# Mutations at the interface of a minibinder and a bacterial pectinesterase

The target is a pectinesterase from Pseudomonadota, a type of enzyme that removes methyl esters from pectin. The binding site consists mainly of strands and loops and combines aromatic, polar and charged side chains.

Target sequence: MNPYRRKFLVHGSASITLLALGACTNAPTQPKTGPDALVDPRFTGKAGSPVAGIPTFKSIQEAIDAAPVFASAWQILLRKGRYVEKLNITKSGLQLIGEDRDQTLISFDAYAGQVKPTGGFWGTDGSATLTIRTSDVTLENLTVENNFDYLANAARDRNSPDFIRGSQALAIYLGGQADRCSFRNVKLLGYQDTLCPFVGRAYFERCVIAGNVDFIFGGGQAWFEDCELISRPAGHVTTKVGYVTAPSTHTSKKYGFVFNRCKLSREPGVPDATVALGRPWHPNGAADAIGQSVFLDCWMDAHITTAGWDSMSSTTKLGERVTYTPEDSRFFEYKSAGPGATVSPKRRQLTEAQRSDYTREKVLDGWRPA

Starting 64-residue binder: MDLDGLTAKEALEKLRKISPDAELSFNLFGLPKLTARSPKGKKITYYSQSPDDDDLEYSAEEED

Predicted starting complex, target first:
């Protein structure tokens, strides 16, 4: 019930022994480096029983629960398969590594308006298939999906009792004390609100991220390297299909979301000029949530609107609507290419001198992802 | 009660006509939450479910 009552025990921090990486395969005396845990959906043994000397589990959550509370690098290898799990990581230093990006799938279908088993709605953050609330977590070579059927719901009559309200359905939420989280060759799949780097620093390399409305949103600092951002259809909606980003970056932070050499593409059924690069999210109407999205050397297809950016309303603490504009936000591009790369006064361009301030080192405040 | 399309301030004013002690609060993401009591005295909570510019949608949960 209360995960924060766990003892802080550090067992076998011998994960430090992972320092013993040797030369190529021709050296028979090279130190063995292998995973600290193995997850296989076909495993039928007692949880933690070894397979070839490695503690083995049927579920990912069991392997997470068996990990030490604090680790410098605790490697959990996921065999190919479909894992229907809603995961929570509060232990630092965990590394989840799939056998194959496309065939190692973590999937769940919670949505914001859904009632929890314990009562009350999940809410936006609670809908995440994978929640990370700690530091130094790494994901590699796997897919995380929220497979809530957004399109089936969009096809429902809004007056039907079957129509679902609160269709935010996250694949990943980075909240709480999240910081220094890395994602390499990871696929993130959803519709509305797929990826929420809400706090802290995150690094995405060679990732595929798919969604429609605000599918990358939050107040954190994130560097995206060589990623593909895929816009998905929103059902019968034909004029404002989606928004790639909705940053809420606080004014005390120089950086928000920075996309370097990314590709903005679309699934079939997304019309030309129907998706904005971003809109400014101001939770509680907070004037000091001046969001930043910056696209550097990105290629973009014709689904990106000519104006590039859109306004966004929020509700103040007095319950009133206020609208924030891209002109008052930190939205920039540099050398955008492709059919969606329209030249417009609304699409502010960095100078070369300004572009030099948007480096991975500066955005990540000196953190070097492992 | 149908609160769709109303700002949170308008929704609160509407609820207060039948539940004078209705209250407005907010979640971590800045979405409105309104609490009121039905004529039978049961607590009803209305949650805003959409941050969209033009659509203000509410979901209701009734409890004792």
């Amino acid at each position: 019930m209360n995960p924060y009552r766990r003892k802080f025990l550090v067992h076998g921090s011998a994960s430090i022994t992972l320092l013993a990486l040797g030369a190529c395969t021709n050296a028979p005396t090279q130190p063995k480096t292998g995973p600290d845990a193995l997850v296989d959906p076909r495993f039928t043994g007692k949880a933690g029983s070894p397979v070839a000397g490695i503690p083995t589990f049927k579920s990912i959550q069991e392997a997470i629960d068996a990990a030490p509370v604090f680790a410098s690098a605790w490697q959990i290898l996921l065999r190919k398969g479909r894992y229907v799990e809603k995961l929570n990581i509060t232990k630092s230093g965990l590394q989840l590594i799939g056998e194959d990006r496309d065939q190692t799938l973590i999937s769940f279908d919670a949505y914001a308006g859904q009632v929890k088993p314990t009562g009350g709605f999940w809410g936006t953050d609670g809908s995440a298939t994978l929640t990370i609330r700690t530091s130094d977590v790494t994901l590699e070579n796997l897919t995380v999906e929220n497979n809530f059927d957004y399109l089936a719901n969009a096809a429902r009559d809004r007056n039907s009792p079957d129509f679902i309200r609160g269709s935010q359905a996250l694949a990943i939420y980075l909240g709480g004390q999240a910081d220094r989280c890395s994602f390499r060759n990871v696929k993130l799949l959803g519709y509305q609100d797929t990826l929420c780097p809400f706090v802290g620093r995150a690094y995405f390399e060679r990732c595929v991220i798919a969604g429609n409305v605000d599918f990358i949103f939050g107040g954190g600092q994130a560097w995206f390297e060589d990623c593909e951002l895929i816009s998905r259809p929103a059902g019968h909606v034909t004029t404002k299909v989606g928004y790639v980003t909705a940053p809420s970056t606080h004014t005390s932070k120089k950086y928000g979301f920075v996309f370097n050499r990314c590709k903005l593409s679309r699934e079939p059924g997304v019309p030309d000029a129907t998706v904005a690069l971003g809109r400014p999210w101001h939770p509680n109407g907070a004037a000091d949530a001046i969001g930043q999205s910056v696209f550097l050397d990105c290629w973009m297809d014709a689904h990106i609107t000519t104006a590039g950016w859109d306004s966004m309303s929020s509700t103040t603490k007095l319950g009133e609507r206020v609208t924030y504009t891209p002109e008052d936000s930190r939205f920039f591009e540099y050398k955008s290419a492709g059919p969606g790369a329209t030249v417009s006064p609304k699409r502010r361009q960095l100078t070369e001198a300004q572009r030099s301030d948007y480096t991975r080192e500066k955005v990540l405040d000196g953190w070097r992802p492992a | 009660m149908d609160l769709d399309g109303l700002t949170a301030k308008e929704a609160l004013e509407k609820l207060r006509k039948i539940s004078p002690d209705a209250e407005l609060s907010f979640n971590l993401f800045g979405l409105p939450k309104l609490t009121a009591r039905s004529p039978k005295g049961k607590k009803i909570t209305y949650y805003s479910q959409s941050p969209d510019d033009d659509d203000l949608e509410y979901s209701a949960e009734e409890e004792d």

In the starting complex, binder F29 sits among target Y173, F198, F217 and W281, while the binder's first helix meets target G319 and E320. All structures and binding outcomes here are computed predictions, not measurements. Each trial modifies the parent sequence, the best design up to that point.

## 1. K9L

Binder K9, in the first helix, forms a salt bridge with target E320 and a backbone hydrogen bond with G319. In terms of predicted binding, K9L is a step backward from the parent sequence and is discarded. The variant cannot be placed reliably on the target. Leucine cannot pair with E320, which may explain the decline.

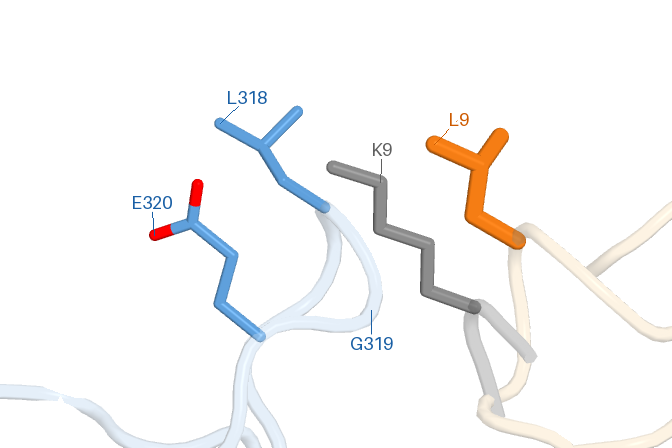
K9L near target L318, G319 and E320, with the old side chain in gray, the new one in orange and target residues in blue. Only one of the repeated predictions is pictured each time, with dashes for its possible hydrogen bonds; the text goes by what most predictions agree on, which may be fewer bonds.

## 2. K9L and P51Q

This trial pairs K9L, opposite target E320, with a mutation of binder P51, a loop residue resting against target M312. With both in place, the binder is predicted to underperform the parent sequence, and neither is kept. Its placement is again uncertain. Because K9L is unfavorable alone, the effect of P51Q remains unresolved.

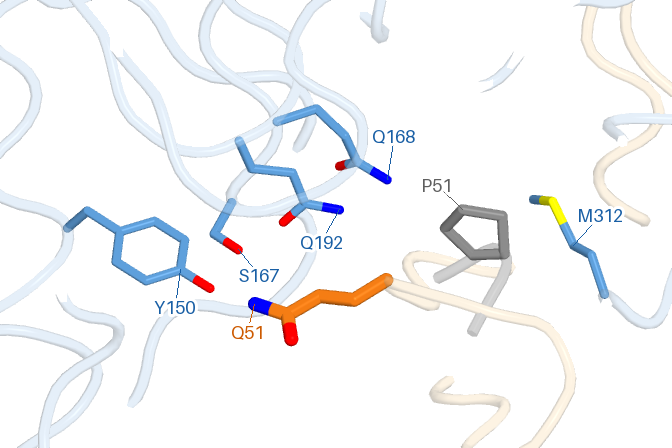
P51Q, overlaid on the parent's pose, near target Q168, Q192 and M312.

## 3. Y58W

Binder Y58 lies in a loop and only grazes target R165. The modelled grip of the Y58W variant tightens, and the mutation is carried forward. W58 hydrogen-bonds to R165 through its backbone, while binder Q49 loses its bond to target Q168. Since the new bond does not involve the indole ring, tryptophan may act indirectly by adjusting the loop.

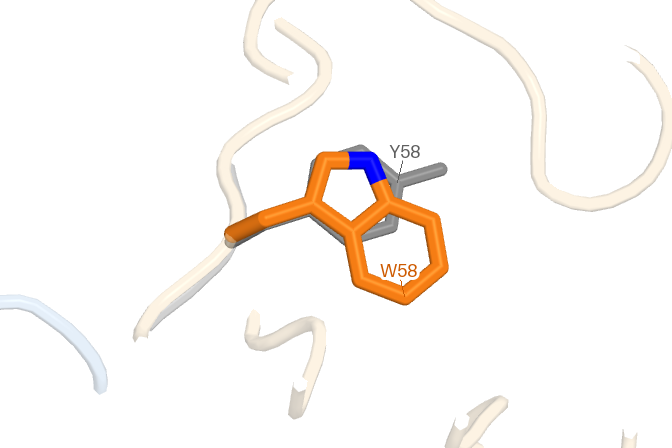
Y58W, with no target residue close enough to be drawn.

## 4. P51K

Binder P51 now makes only marginal contact with target Q168, Q192, R279 and M312. Predicted affinity following P51K turns out far higher, and the variant becomes the parent sequence.

K51 forms salt bridges with target D193 and D214 and lies against F217, W281 and M312. Lysine probably suits this pocket because its hydrocarbon chain can follow the nonpolar walls and deliver a positive charge to the two carboxylates. Elsewhere, binder G30 gains a backbone hydrogen bond with target N284, binder A8 shifts its packing from target G319 to T315, and binder K9 releases G319.

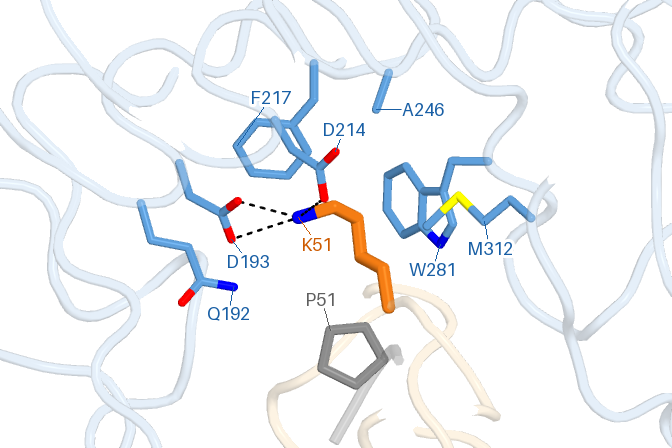
P51K among target D193, D214, F217, W281 and M312.

## 5. A8P and F26V

Binder A8, in the first helix, touches target T315, and binder F26, in the first strand, contacts target N284, T316 and K317. Given A8P and F26V, the binder is expected to bind far worse, so the parent sequence stands.

P8 still meets T315, but V26 keeps only N284, and binder D4, Q49 and D52 also lose contacts. Valine covers less surface than phenylalanine, and proline may strain the helix, but the trial cannot separate these effects.

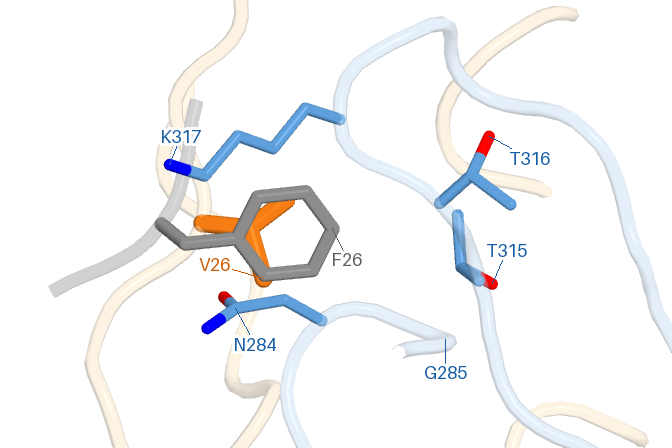
F26V near target N284, T316 and K317.

## 6. E57D

Binder loop residue E57 rests against target R165 and hydrogen-bonds to the backbone of G166. For the modelled complex, E57D is an affinity-reducing change and is not retained. D57 preserves the charge and both interactions, while other binder residues gain or lose some packing. The shorter side chain may fit less comfortably, but the contacts offer no clear explanation.

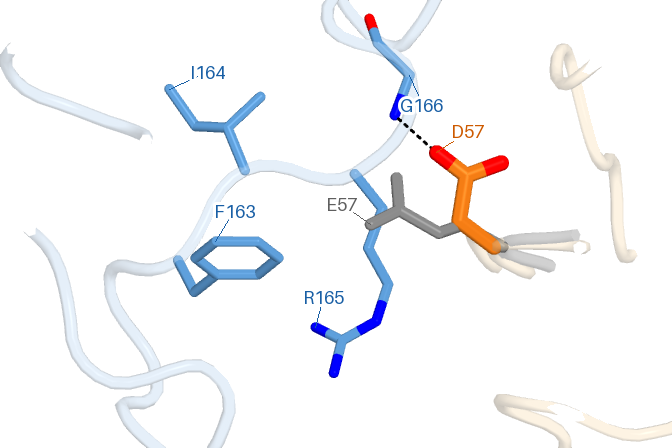
E57D beside target R165 and G166.

## 7. E57G

E57G removes the same binder side chain from beside target R165 and G166. In terms of computed binding, it is a step back, and E57 stays. G57 scarcely reaches R165, binder G30 loses its bond to target N284, and the first helix shifts its contacts back to target G319. Together with E57D, this suggests that glutamate's length matters and that charge alone is insufficient.

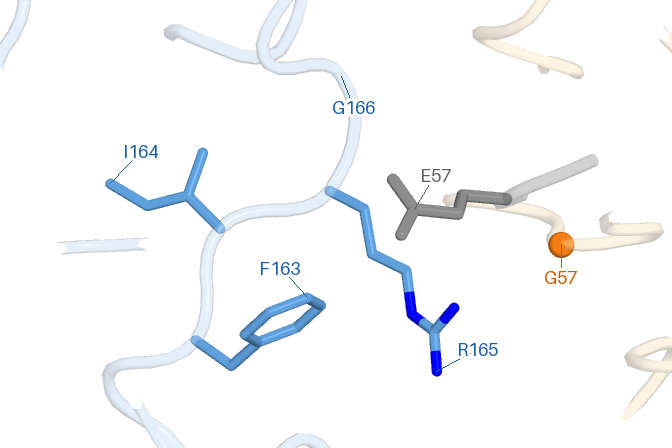
E57G beside target F163, I164, R165 and G166.

## 8. D53A and S59L

Binder loop residue D53 contacts target S313 and S314, sharing a backbone hydrogen bond with S313 and another hydrogen bond with T315. Binder S59, in the fourth strand, touches target F121. With D53A and S59L in place, the binder is predicted to outperform the parent sequence, and both are carried forward.

A53 keeps the S313 and S314 interactions, gives up T315 and gains target R321. L59 spans target F121 and R165, and binder A8 and K9 form backbone bonds with target G319. Added nonpolar packing plausibly helps, although neither mutation can be credited individually.

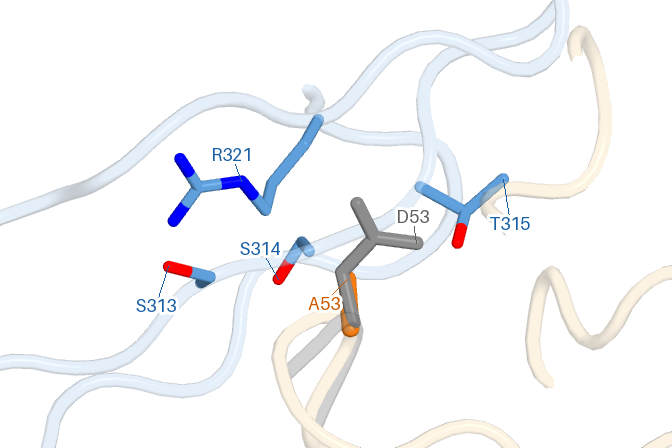
D53A near target S313, S314, T315 and R321.

## 9. D2N and L28R

Both positions are in binder loops: D2 has no persistent target contact, and L28 leans on target F198. The predicted grip of the D2N and L28R variant neither tightens nor loosens, leaving the parent sequence unchanged. N2 likewise lacks a steady partner, and R28 only brushes F198. Close packing at position 28 therefore appears dispensable, unless the mutations offset each other.

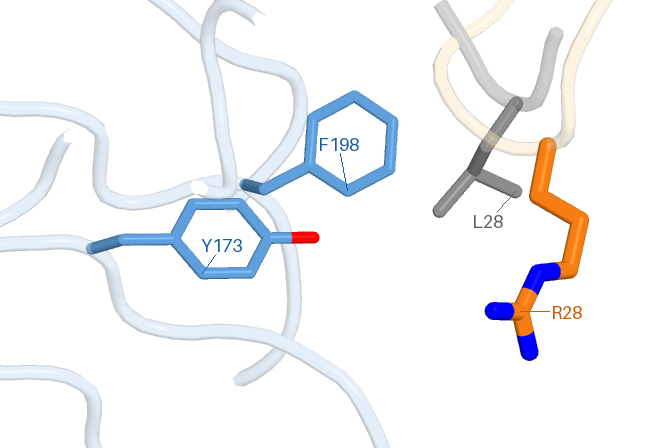
L28R near target Y173 and F198.

## 10. Q49M

Binder loop residue Q49 touches target A112 and G123 and hydrogen-bonds to T124 and Q168. Computed affinity following Q49M turns out essentially unchanged, and Q49 is retained. M49 extends the packing to target F121 and G166, and its backbone bonds to T124 and Q168. The extra packing may compensate for the lost side-chain hydrogen bonds to T124.

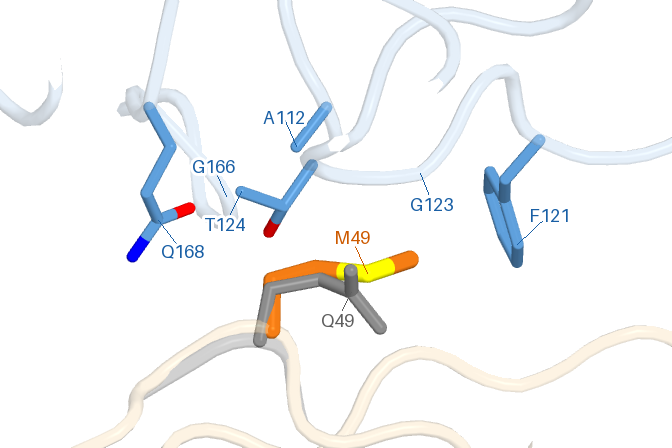
Q49M among target A112, F121, G123, T124, G166 and Q168.

## 11. D52S

Binder D52, also in a loop, forms a salt bridge with target R279. If given D52S, the binder is expected to bind about as well, and the mutation is not adopted. S52 instead hydrogen-bonds to target S313, and the backbones of binder A53 and D54 gain bonds to that serine. This network may offset the missing salt bridge.

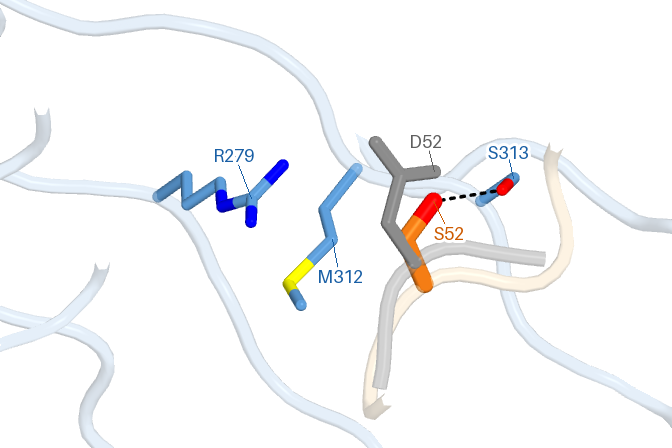
D52S near target R279, M312 and S313.

## 12. P32R

Binder P32, in the second strand, sits against target T315. For the modelled complex, P32R reduces affinity and is discarded. R32 still touches T315. Binder A8 loses its backbone bond with target G319, but the same loss carries no evident penalty in trial 9, so the contacts leave this result unexplained.

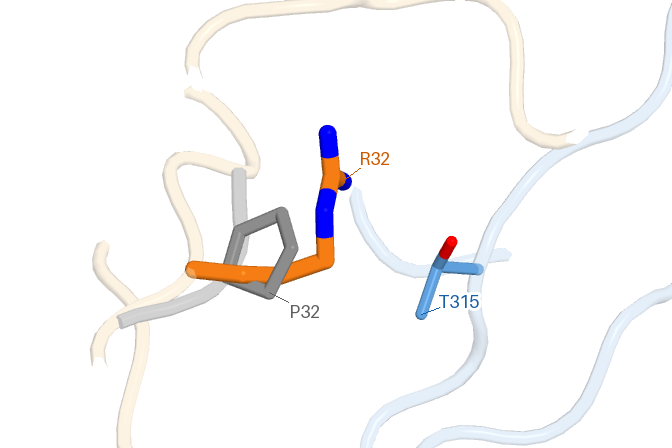
P32R beside target T315.

## 13. Y47H and Q49M

Binder Y47, in the third strand, contacts target F121, while Q49 hydrogen-bonds to target T124 and Q168. In terms of predicted binding, Y47H with Q49M is neither a gain nor a loss, and the parent sequence stands. H47 maintains contact with F121, and M49 repeats its interactions from trial 10. As Q49M is neutral alone, histidine's smaller ring seems an adequate substitute.

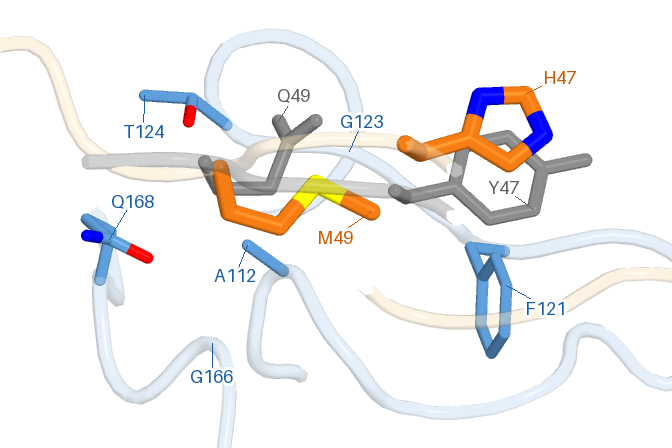
Y47H and Q49M near target F121, T124 and Q168.

## 14. A8N

Binder A8 lies against target G319 and shares a backbone hydrogen bond with it. With A8N in place, the binder is predicted to underperform the parent sequence, so alanine stays. N8 leaves G319 to touch and hydrogen-bond with target T315. A small side chain may seat the helix better, although a similar packing shift accompanies the gain in trial 4.

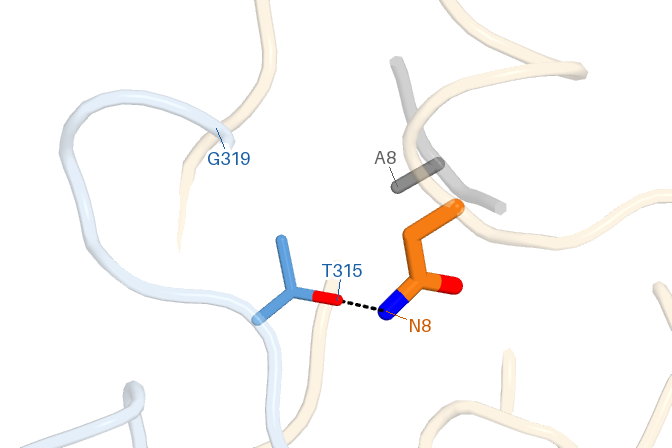
A8N near target T315 and G319.

## Final design and target preferences

The best design carries P51K, D53A, Y58W and S59L. It has a confidently modelled interface and is predicted to bind far better than the starting binder.

Final sequence: MDLDGLTAKEALEKLRKISPDAELSFNLFGLPKLTARSPKGKKITYYSQSKDADDLEWLAEEED

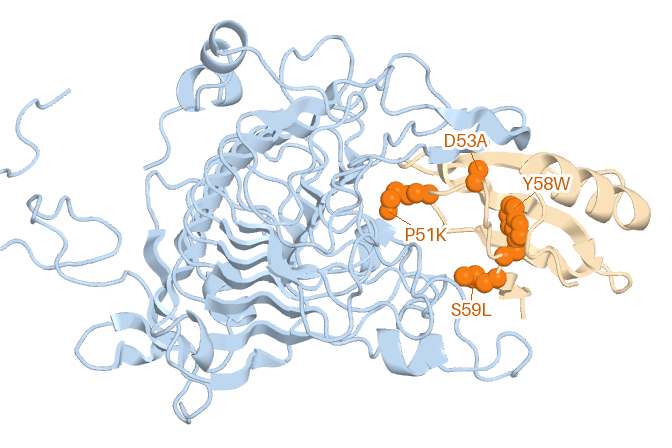
The final complex, with the target in pale blue, the binder in pale orange and the mutated side chains as orange spheres.

Above all, the predictions favor lysine at binder position 51, long enough to pass target F217 and W281 and pair with D193 and D214. They also favor tryptophan at 58 and the combination of a small alanine at 53 with a hydrophobic leucine at 59. Binder K9, opposite target E320, and E57, beside target R158 and R165, are best preserved as long, charged residues. Binder F29 occupies the aromatic patch in both the starting and final complexes, but its contribution is untested.

The tested substitutions at binder positions 2, 28, 47, 49 and 52 are tolerated without predicted benefit. The predictions disfavor leucine at 9, a shorter residue at 57, arginine in place of P32, asparagine in place of A8, and especially A8P combined with replacement of the aromatic F26 by valine.